Designing a minibinder against exodeoxyribonuclease III

Target, exodeoxyribonuclease III from Seriola lalandi dorsalis: MERIDSSGSLPCGQMERDKNGRWIKIRFTVDKKQWTIMNVYAPNDEVERTQFIRTITHRGKDCDIIMGDFNLKQSTMDVNENCKWRQDMSRTVLQNLLSVNNLCDLWRHQHPKGRDYTRVQSHLGLIKRSRIDLVLVKKMMVGMFNTVRFNLNFLSDHAFIWVGVESKGEERGGVYGILMQTY

Starting binder: EPRVIYARYDDDRVTIEADPGVDVEFDPEAASLDIDKPSSVERFRVLIVLEDEDGNRSLLLFEYER

A model of the two together, with the target as the first chain:
């Protein structure tokens, strides 16, 4: 039974995470296939979020998946009627991140007209819902993924995001699931 | 029998829990997780918890199911 790896006091040199804890890039090798996944936690402040997205745009080229809390509302379909729709400069930089890295919003790709939400808030007696947690995948890989699912979690105001990956080419086929929750 | 690995990645705490039957190695320098499963394993889960100094958490669950 593995217990502790205590070597993590101050690693330098490999900058696969943000100094402010807002993103981390992790590689998974399963059955001799490598996956590169970036987890993000974007700032709530619009100006800081805009700069954050610009920063990670240049780190997304080797990522198969970028997922996490982007803290931005992309369209009016991504909010319910209790949310005020406002201008957000980070939308443009998100579109640039997608374009430069050949990524797409997987859930929106699978549900072009759908409405579903990852964040629930109560404000002045109204329930606000928004989809601000995203799974971004390489466009060429969209066919490898099963339907993205959001699972409610009453310990958090964010839903779990689950994405399944079909595995072929081994002696058996299988589905790898990647589930994410932010707090 | 679950395998639990504790590590640090800079100032973040990393906890990795893996179901029995899979070998998991985490390289904090490369931020790389290697999962080696026998072909007989039809289901396994690997849970990764990232926690920064302020207590913010990110959970990544890698799940395989045949």
């Amino acid at each position: 039974m593995e217990r502790i790896d205590s070597s993590g006091s101050l690693p330098c040199g490999q900058m696969e995470r943000d100094k402010n804890g807002r993103w981390i890039k992790i590689r998974f090798t399963v059955d001799k296939k490598q996956w590169t996944i970036m987890n993000v936690y974007a700032p709530n402040d619009e100006v800081e979020r805009t700069q954050f997205i610009r920063t990670i745009t240049h780190r997304g080229k080797d990522c198969d998946i970028i997922m996490g809390d982007f803290n931005l509302k992309q369209s009016t379909m991504d909010v319910n009627e209790n949310c005020k729709w406002r201008q957000d400069m980070s939308r443009t930089v998100l579109q640039n991140l997608l374009s430069v890295n050949n990524l797409c919003d997987l859930w929106r790709h699978q549900h072009p007209k759908g409405r579903d939400y990852t964040r629930v808030q109560s404000h002045l007696g109204l329930i606000k819902r928004s989809r601000i947690d995203l799974v971004l995948v390489k466009k060429m890989m969209v066919g490898m993924f099963n339907t993205v699912r959001f699972n409610l979690n009453f310990l958090s105001d964010h839903a779990f995001i689950w994405v399944g990956v079909e595995s072929k080419g081994e002696e058996r086929g299988g589905v790898y699931g990647i589930l994410m929750q932010t707090y | 029998e679950p395998r639990v690995i504790y590590a640090r990645y800079d100032d973040d705490r990393v906890t990795i829990e893996a179901d029995p039957g899979v070998d998991v190695e985490f390289d904090p320098e490369a931020a790389s997780l290697d999962i080696d499963k026998p072909s007989s394993v039809e289901r396994f889960r690997v849970l990764i918890v990232l926690e920064d100094e302020d207590g913010n958490r990110s959970l990544l669950l890698f799940e395989y199911e045949r």

All structures and binding changes here are computational predictions, not laboratory observations.

Design 1. What is the expected effect on binding of changing the binder's phenylalanine 62 to glycine? Prediction: likely impaired, so the starting binder remains the current lead. Neither version can be placed reliably on the target, so contacts offer no explanation. Glycine generally suits strands poorly and may loosen the binder's strand 6.

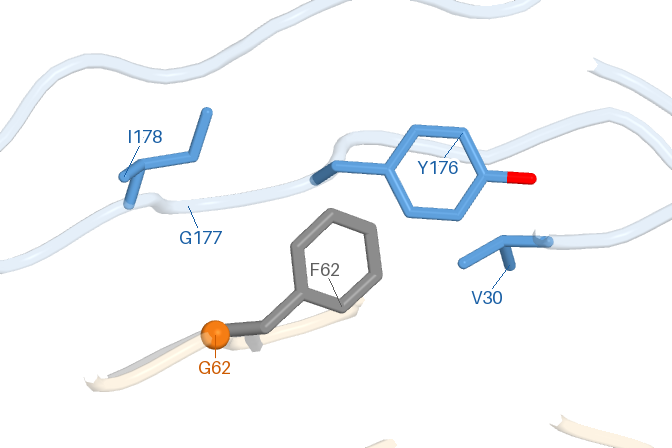
Phenylalanine 62 to glycine, with the old side chain gray, the new residue orange, and target Val30, Tyr176 and Ile178 blue. The close-ups each come from a single predicted structure, whose polar contacts are dashed; the description keeps to bonds found in a majority of the models.

Design 2. How does changing alanine 7 to lysine and leucine 33 to methionine stack up against the current lead? Prediction: roughly level, and neither change is kept. With or without these changes in strands 1 and 4, the binder's placement is uncertain.

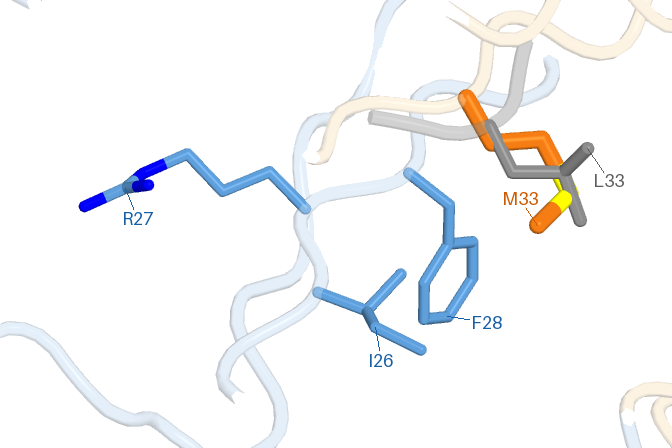
Leucine 33 to methionine, with target Ile26, Arg27 and Phe28.

Design 3. Is changing aspartate 10 to glutamate likely to hurt binding? Prediction: no, it probably stays the same, and the current lead stands. This loop residue lengthens but keeps its charge, and still no dependable binding arrangement emerges.

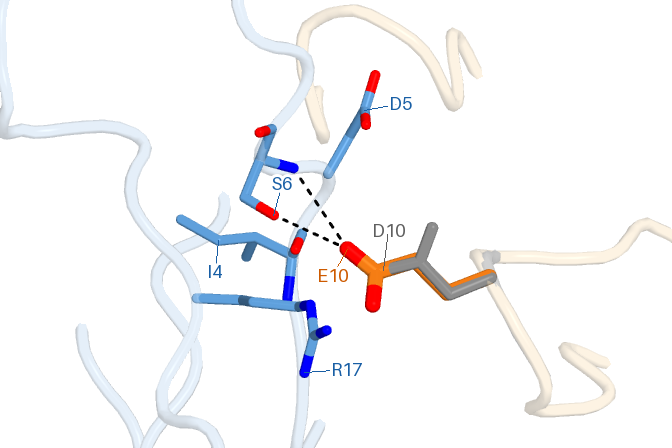
Aspartate 10 to glutamate, the old binder overlaid on the new pose, with target Ile4, Asp5, Ser6 and Arg17.

Design 4. True or false: changing tyrosine 9 to tryptophan, leucine 33 to valine and serine 58 to asparagine leaves binding about equal? Prediction: false; this design binds better and becomes the current lead. A defined interface appears. Binder Trp9 rests its broad ring against target Arg17 and Ile26, and binder Asn58 hydrogen-bonds to target Thr182. Binder Val33, a good strand former, pairs its backbone with target Arg27 and Thr29 and touches Phe28. No single change can be credited.

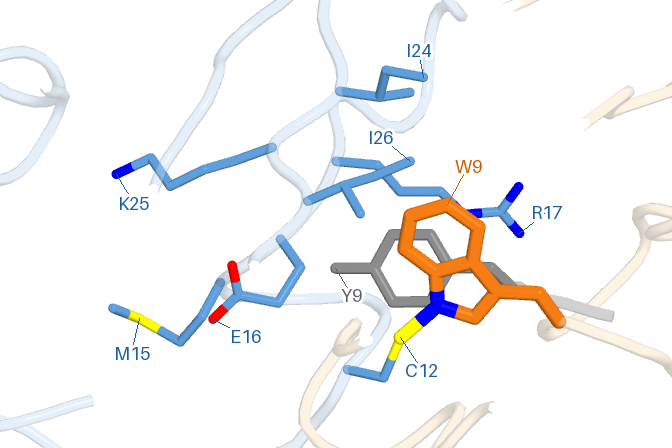
Tyrosine 9 to tryptophan, with target Glu16, Arg17, Ile24 and Ile26.

Design 5. What should follow from changing aspartate 34 to threonine and leucine 60 to phenylalanine? Prediction: likely improved binding, and both carry forward. Binder Thr34 lies against target Thr29, where aspartate made a hydrogen bond. On strand 6, leucine met target Phe28 and Met180, whereas phenylalanine reaches Ile26, Phe28 and Asn39, perhaps covering this largely hydrophobic surface more fully.

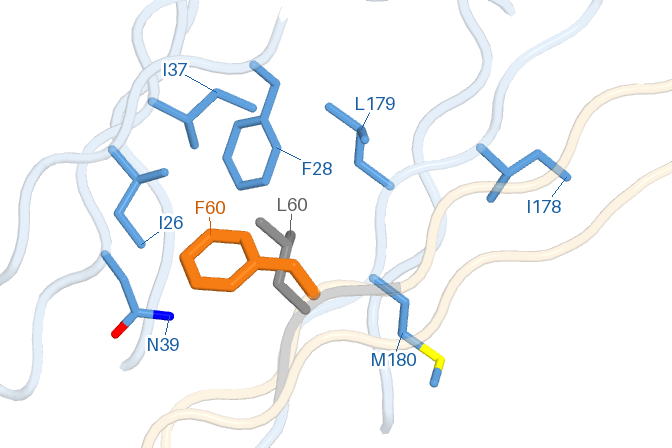
Leucine 60 to phenylalanine, with target Ile26, Phe28, Asn39 and Met180.

Design 6. Where does changing aspartate 12 to alanine place the binder against the current lead? Prediction: ahead, so alanine is kept. This strand 2 residue gives up a salt bridge to target Arg17 and now only grazes it, while binder Asp10 loses its bridge too. The contacts do not explain the gain, but these charge pairs appear dispensable.

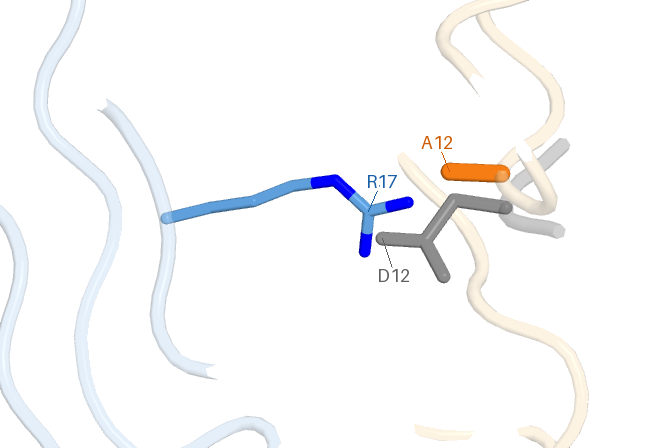
Aspartate 12 to alanine, with target Arg17.

Design 7. Would changing phenylalanine 44 to tyrosine and leucine 50 to isoleucine harm the interaction? Prediction: no, it should help greatly, and both strand 5 changes are kept. Phenylalanine only brushed target Tyr176, but tyrosine, with its added hydroxyl, hydrogen-bonds to target Asp31. Isoleucine keeps leucine's contact with target Ile26 and adds Ile24. Binder Ile35 and Lys37 also gain backbone hydrogen bonds with target Asp31, plausibly outweighing repulsion from binder Asp36, now nearby.

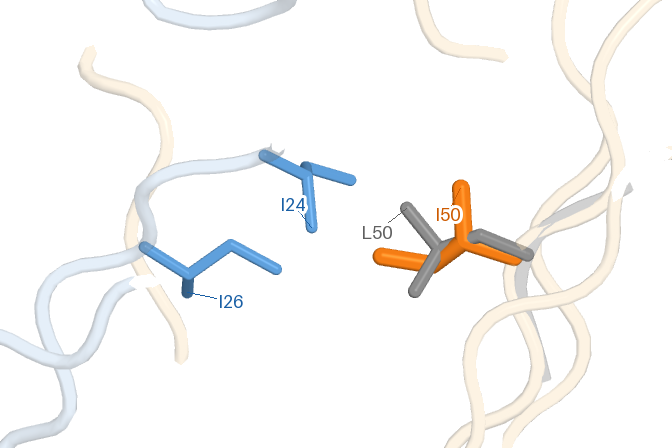
Leucine 50 to isoleucine, with target Ile24 and Ile26.

Design 8. True or false: a design changing valine 33 to methionine and phenylalanine 60 to leucine matches the current lead? Prediction: false; it binds worse and is dropped. Methionine preserves valine's contacts, but leucine keeps only target Phe28 and Met180, losing Ile24, Ile26 and Asn39. Binder Ile50, Leu61 and Phe62 also lose contacts, suggesting a looser hydrophobic interface.

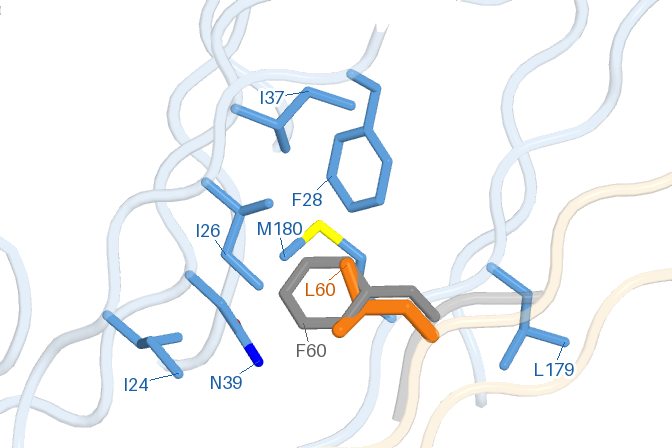
Phenylalanine 60 to leucine, with target Ile24, Ile26, Phe28 and Asn39.

Design 9. What is expected from changing tyrosine 44 to phenylalanine and glutamate 65 to phenylalanine? Prediction: likely impaired binding, so neither is kept. The binder shifts, and its residues 35, 37 and 44 lose their hydrogen bonds to target Asp31, although binder Lys37 gains a salt bridge there. Binder residue 65 trades backbone pairing with target Val175 for contact with Trp162 and Glu171, apparently too little compensation.

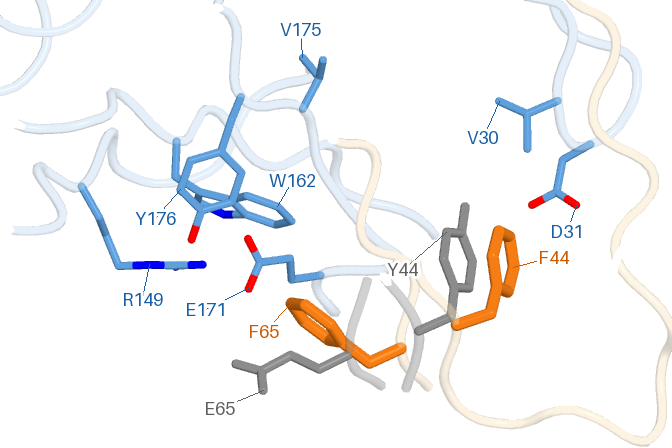
Tyrosine 44 and glutamate 65 to phenylalanine, with target Asp31, Trp162, Glu171 and Val175.

Design 10. How does changing isoleucine 48 to methionine and tyrosine 64 to phenylalanine compare with the current lead? Prediction: behind it, and both are discarded. Binder residue 48 still meets target Phe28. Lacking the hydroxyl, binder residue 64 loses a hydrogen bond to target Gly173 and leaves Gly174 and Tyr176 for Val30. Backbone bonds to target Asp31 also disappear, which may contribute.

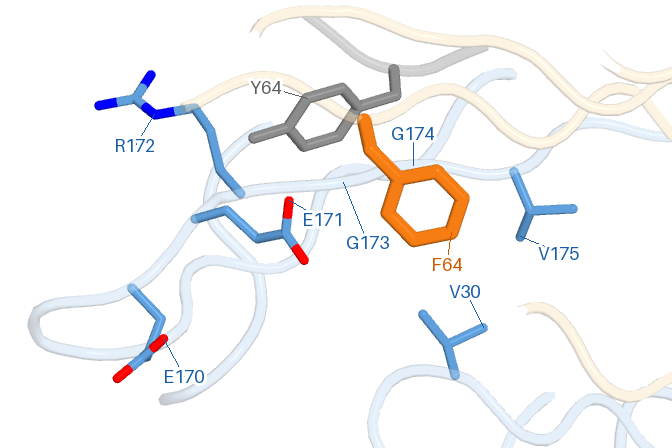
Tyrosine 64 to phenylalanine, with target Val30, Gly173 and Gly174.

Design 11. Is binding likely to suffer on changing asparagine 58 to glutamine and glutamate 65 to tryptophan? Prediction: yes, severely, so the current lead stays. The longer glutamine still touches target Ile24 but loses hydrogen bonds to Asn39 and Thr182, and binder Arg57 releases target Tyr183. Tryptophan exchanges backbone pairing with target Val175 for extensive contact with Trp162 and residues 171 to 173, seemingly without offsetting the losses.

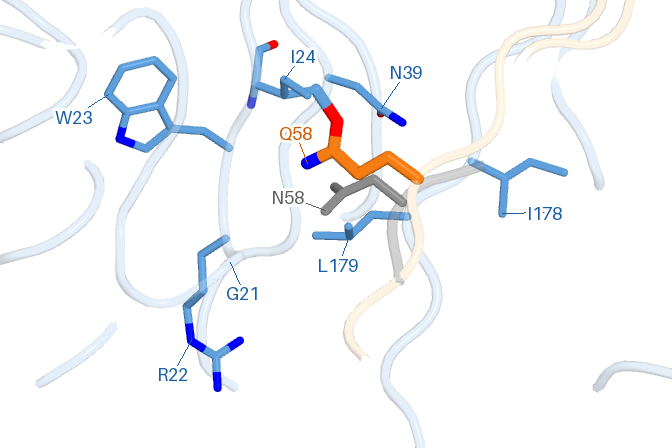
Asparagine 58 to glutamine, with target Ile24, Asn39 and Leu179.

Design 12. True or false: changing alanine 12 to tryptophan and asparagine 56 to arginine makes little difference? Prediction: false; this design binds better and becomes the current lead. Both old residues only skimmed the target. Tryptophan now lies against target Arg17 and Ile24, while arginine hydrogen-bonds to the backbone of target Asn20 and Gly21 and reaches Tyr41. The larger side chains probably close gaps, though their separate contributions are unknown.

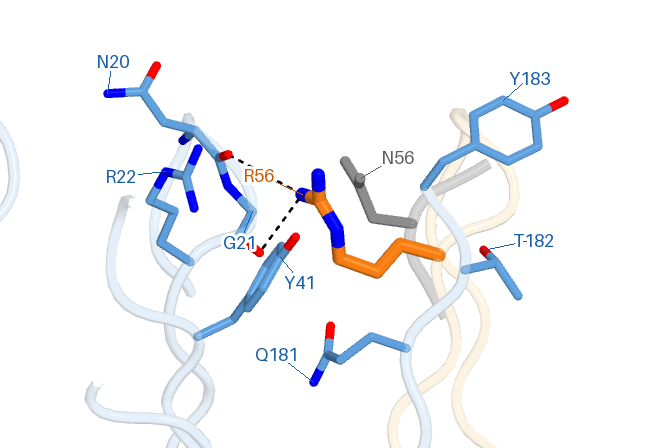
Asparagine 56 to arginine, with target Asn20, Gly21 and Tyr41.

Design 13. What should result from changing aspartate 36 to asparagine, phenylalanine 60 to aspartate and glutamate 65 to glutamine? Prediction: greatly impaired binding, and none is kept. Binder residue 60 abandons target Ile26, Phe28 and Asn39, plausibly because a charge suits that oily patch badly. Asparagine removes a like charge beside target Asp31, yet the neighbouring backbone bonds to Asp31 vanish. Glutamine adds only glancing contacts.

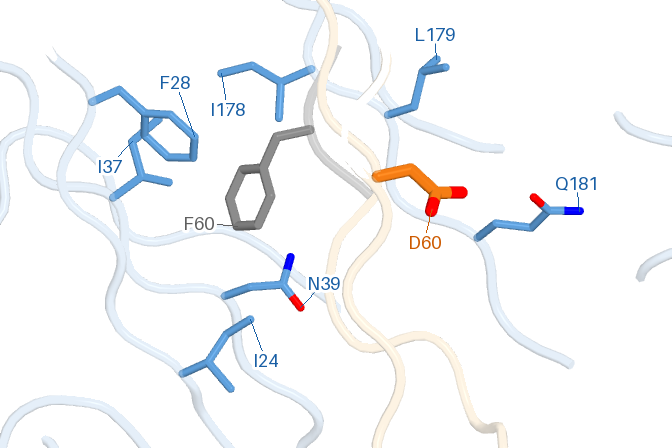
Phenylalanine 60 to aspartate, with target Phe28, Asn39, Ile178 and Leu179.

Design 14. How does changing serine 32 to tyrosine, leucine 61 to methionine and glutamate 63 to isoleucine fare against the current lead? Prediction: behind it, so all are dropped. Tyrosine stays against target Arg27 and adds a hydrogen bond to Thr29. Binder residues 61 and 63, previously in faint contact, pair with the backbone of target Leu179 and Gly177. However, binder Ile48 loses target Phe28, which might outweigh those gains.

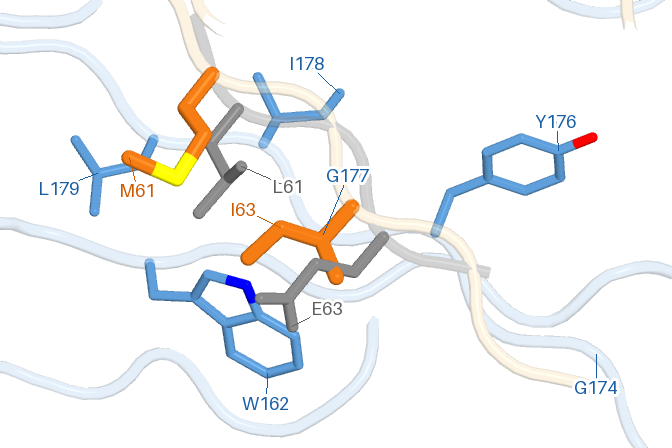
Leucine 61 to methionine and glutamate 63 to isoleucine, with target Gly177 and Leu179.

Design 15. Would changing phenylalanine 62 to tyrosine weaken the interaction? Prediction: yes, probably, so phenylalanine stays. The ring keeps target Val30 but loses Phe28, and binder Ile35 and Lys37 lose their backbone bonds to target Asp31. Only a hydroxyl is added, suggesting that this site prefers a wholly nonpolar ring.

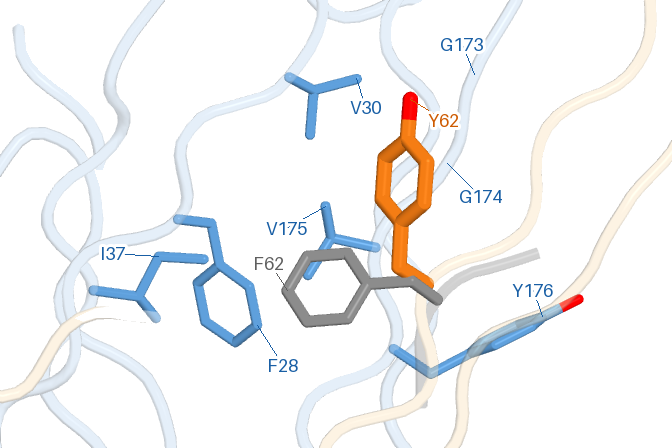
Phenylalanine 62 to tyrosine, with target Phe28, Val30 and Ile37.

Design 16. True or false: binding is about equal after changing alanine 30 to threonine and lysine 37 to tyrosine? Prediction: false; it worsens, and neither loop change is kept. Threonine preserves the backbone bond to target Arg27. Tyrosine cannot reproduce lysine's salt bridge with target Glu171 and scarcely reaches Asp31, which also loses its bonds to binder Ile35 and Tyr44. Lysine may help hold this region together.

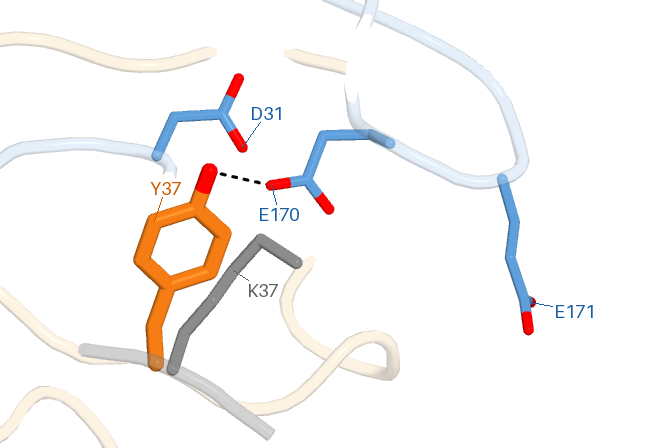
Lysine 37 to tyrosine, with target Asp31, Glu170 and Glu171.

Design 17. What is the expected outcome of changing tyrosine 44 to leucine and glutamate 65 to aspartate? Prediction: likely impaired binding, leaving the current lead in place. Aspartate gains backbone pairing with target Val175, where glutamate has no lasting contact in the current lead. Leucine's side chain cannot hydrogen-bond to target Asp31, a plausible cost that echoes design 9.

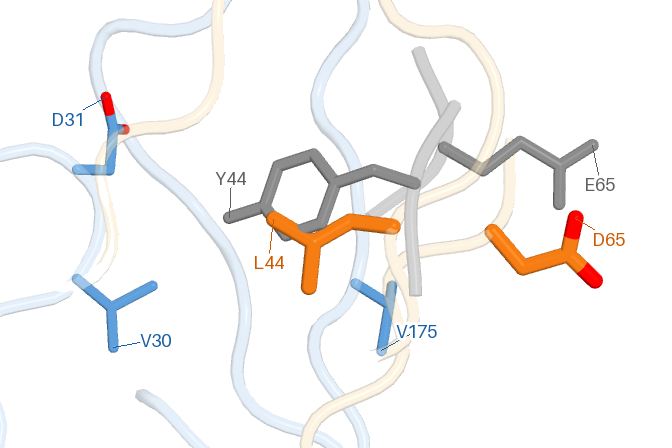
Tyrosine 44 to leucine and glutamate 65 to aspartate, with target Val30, Asp31 and Val175.

Design 18. How does changing serine 32 to arginine and asparagine 58 to glutamine stack up against the current lead? Prediction: behind it, and neither is kept. Arginine gains a hydrogen bond to target Thr29 but brings positive charge beside Arg27. Glutamine retains the bond to target Asn39 this time, yet binder Arg56 stops resting against target Gly21 and Tyr41. Repulsion, lost packing or both could be responsible.

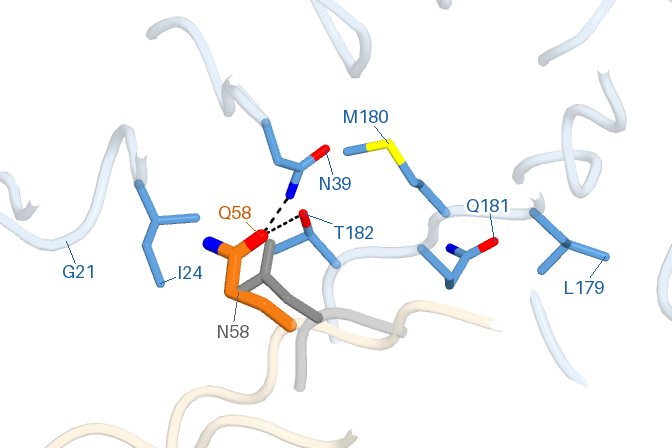
Asparagine 58 to glutamine, with target Gly21, Ile24 and Asn39.

The best overall is design 12, predicted to bind far better than the start and combining the changes from designs 4, 5, 6, 7 and 12: EPRVIYARWDDWRVTIEADPGVDVEFDPEAASVTIDKPSSVERYRVLIVIEDEDGRRNLFLFEYER

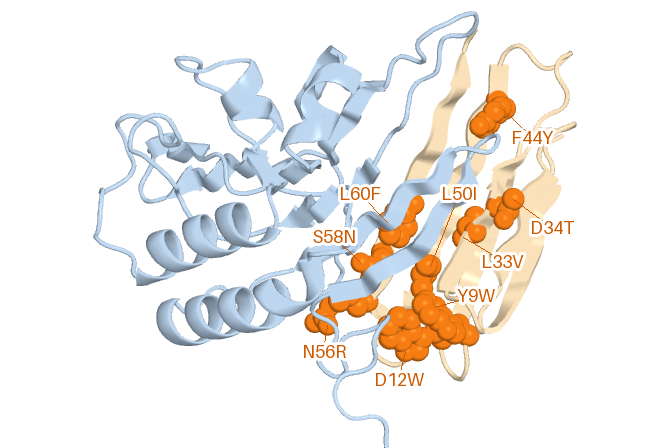
The final complex, with the target pale blue, the binder pale orange and side chains that differ from the start as orange spheres.

The predictions favor a binder whose strand 4 pairs its backbone, at residues 31, 33 and 35, with target Arg27, Thr29 and Asp31. Alongside it, target Ile24, Ile26, Phe28 and Val30 want hydrophobic cover: aromatic rings at binder positions 9, 12, 60 and 62, and branched aliphatic side chains at 48 and 50. The favored polar partners are binder Tyr44 for target Asp31, a positive Lys37 for target Glu171, a short amide at Asn58 for target Asn39, and a long Arg56 for the target's Asn20 and Gly21 backbone.

The predictions argue against glycine or tyrosine at binder position 62. Less directly, since these changes came with others, they disfavor a smaller or charged residue at 60, glutamine at 58, arginine at 32, and losing the hydroxyl at 44 or the lysine at 37. Extra contacts with target residues 171 to 179 are not expected to make up for disturbing this interface.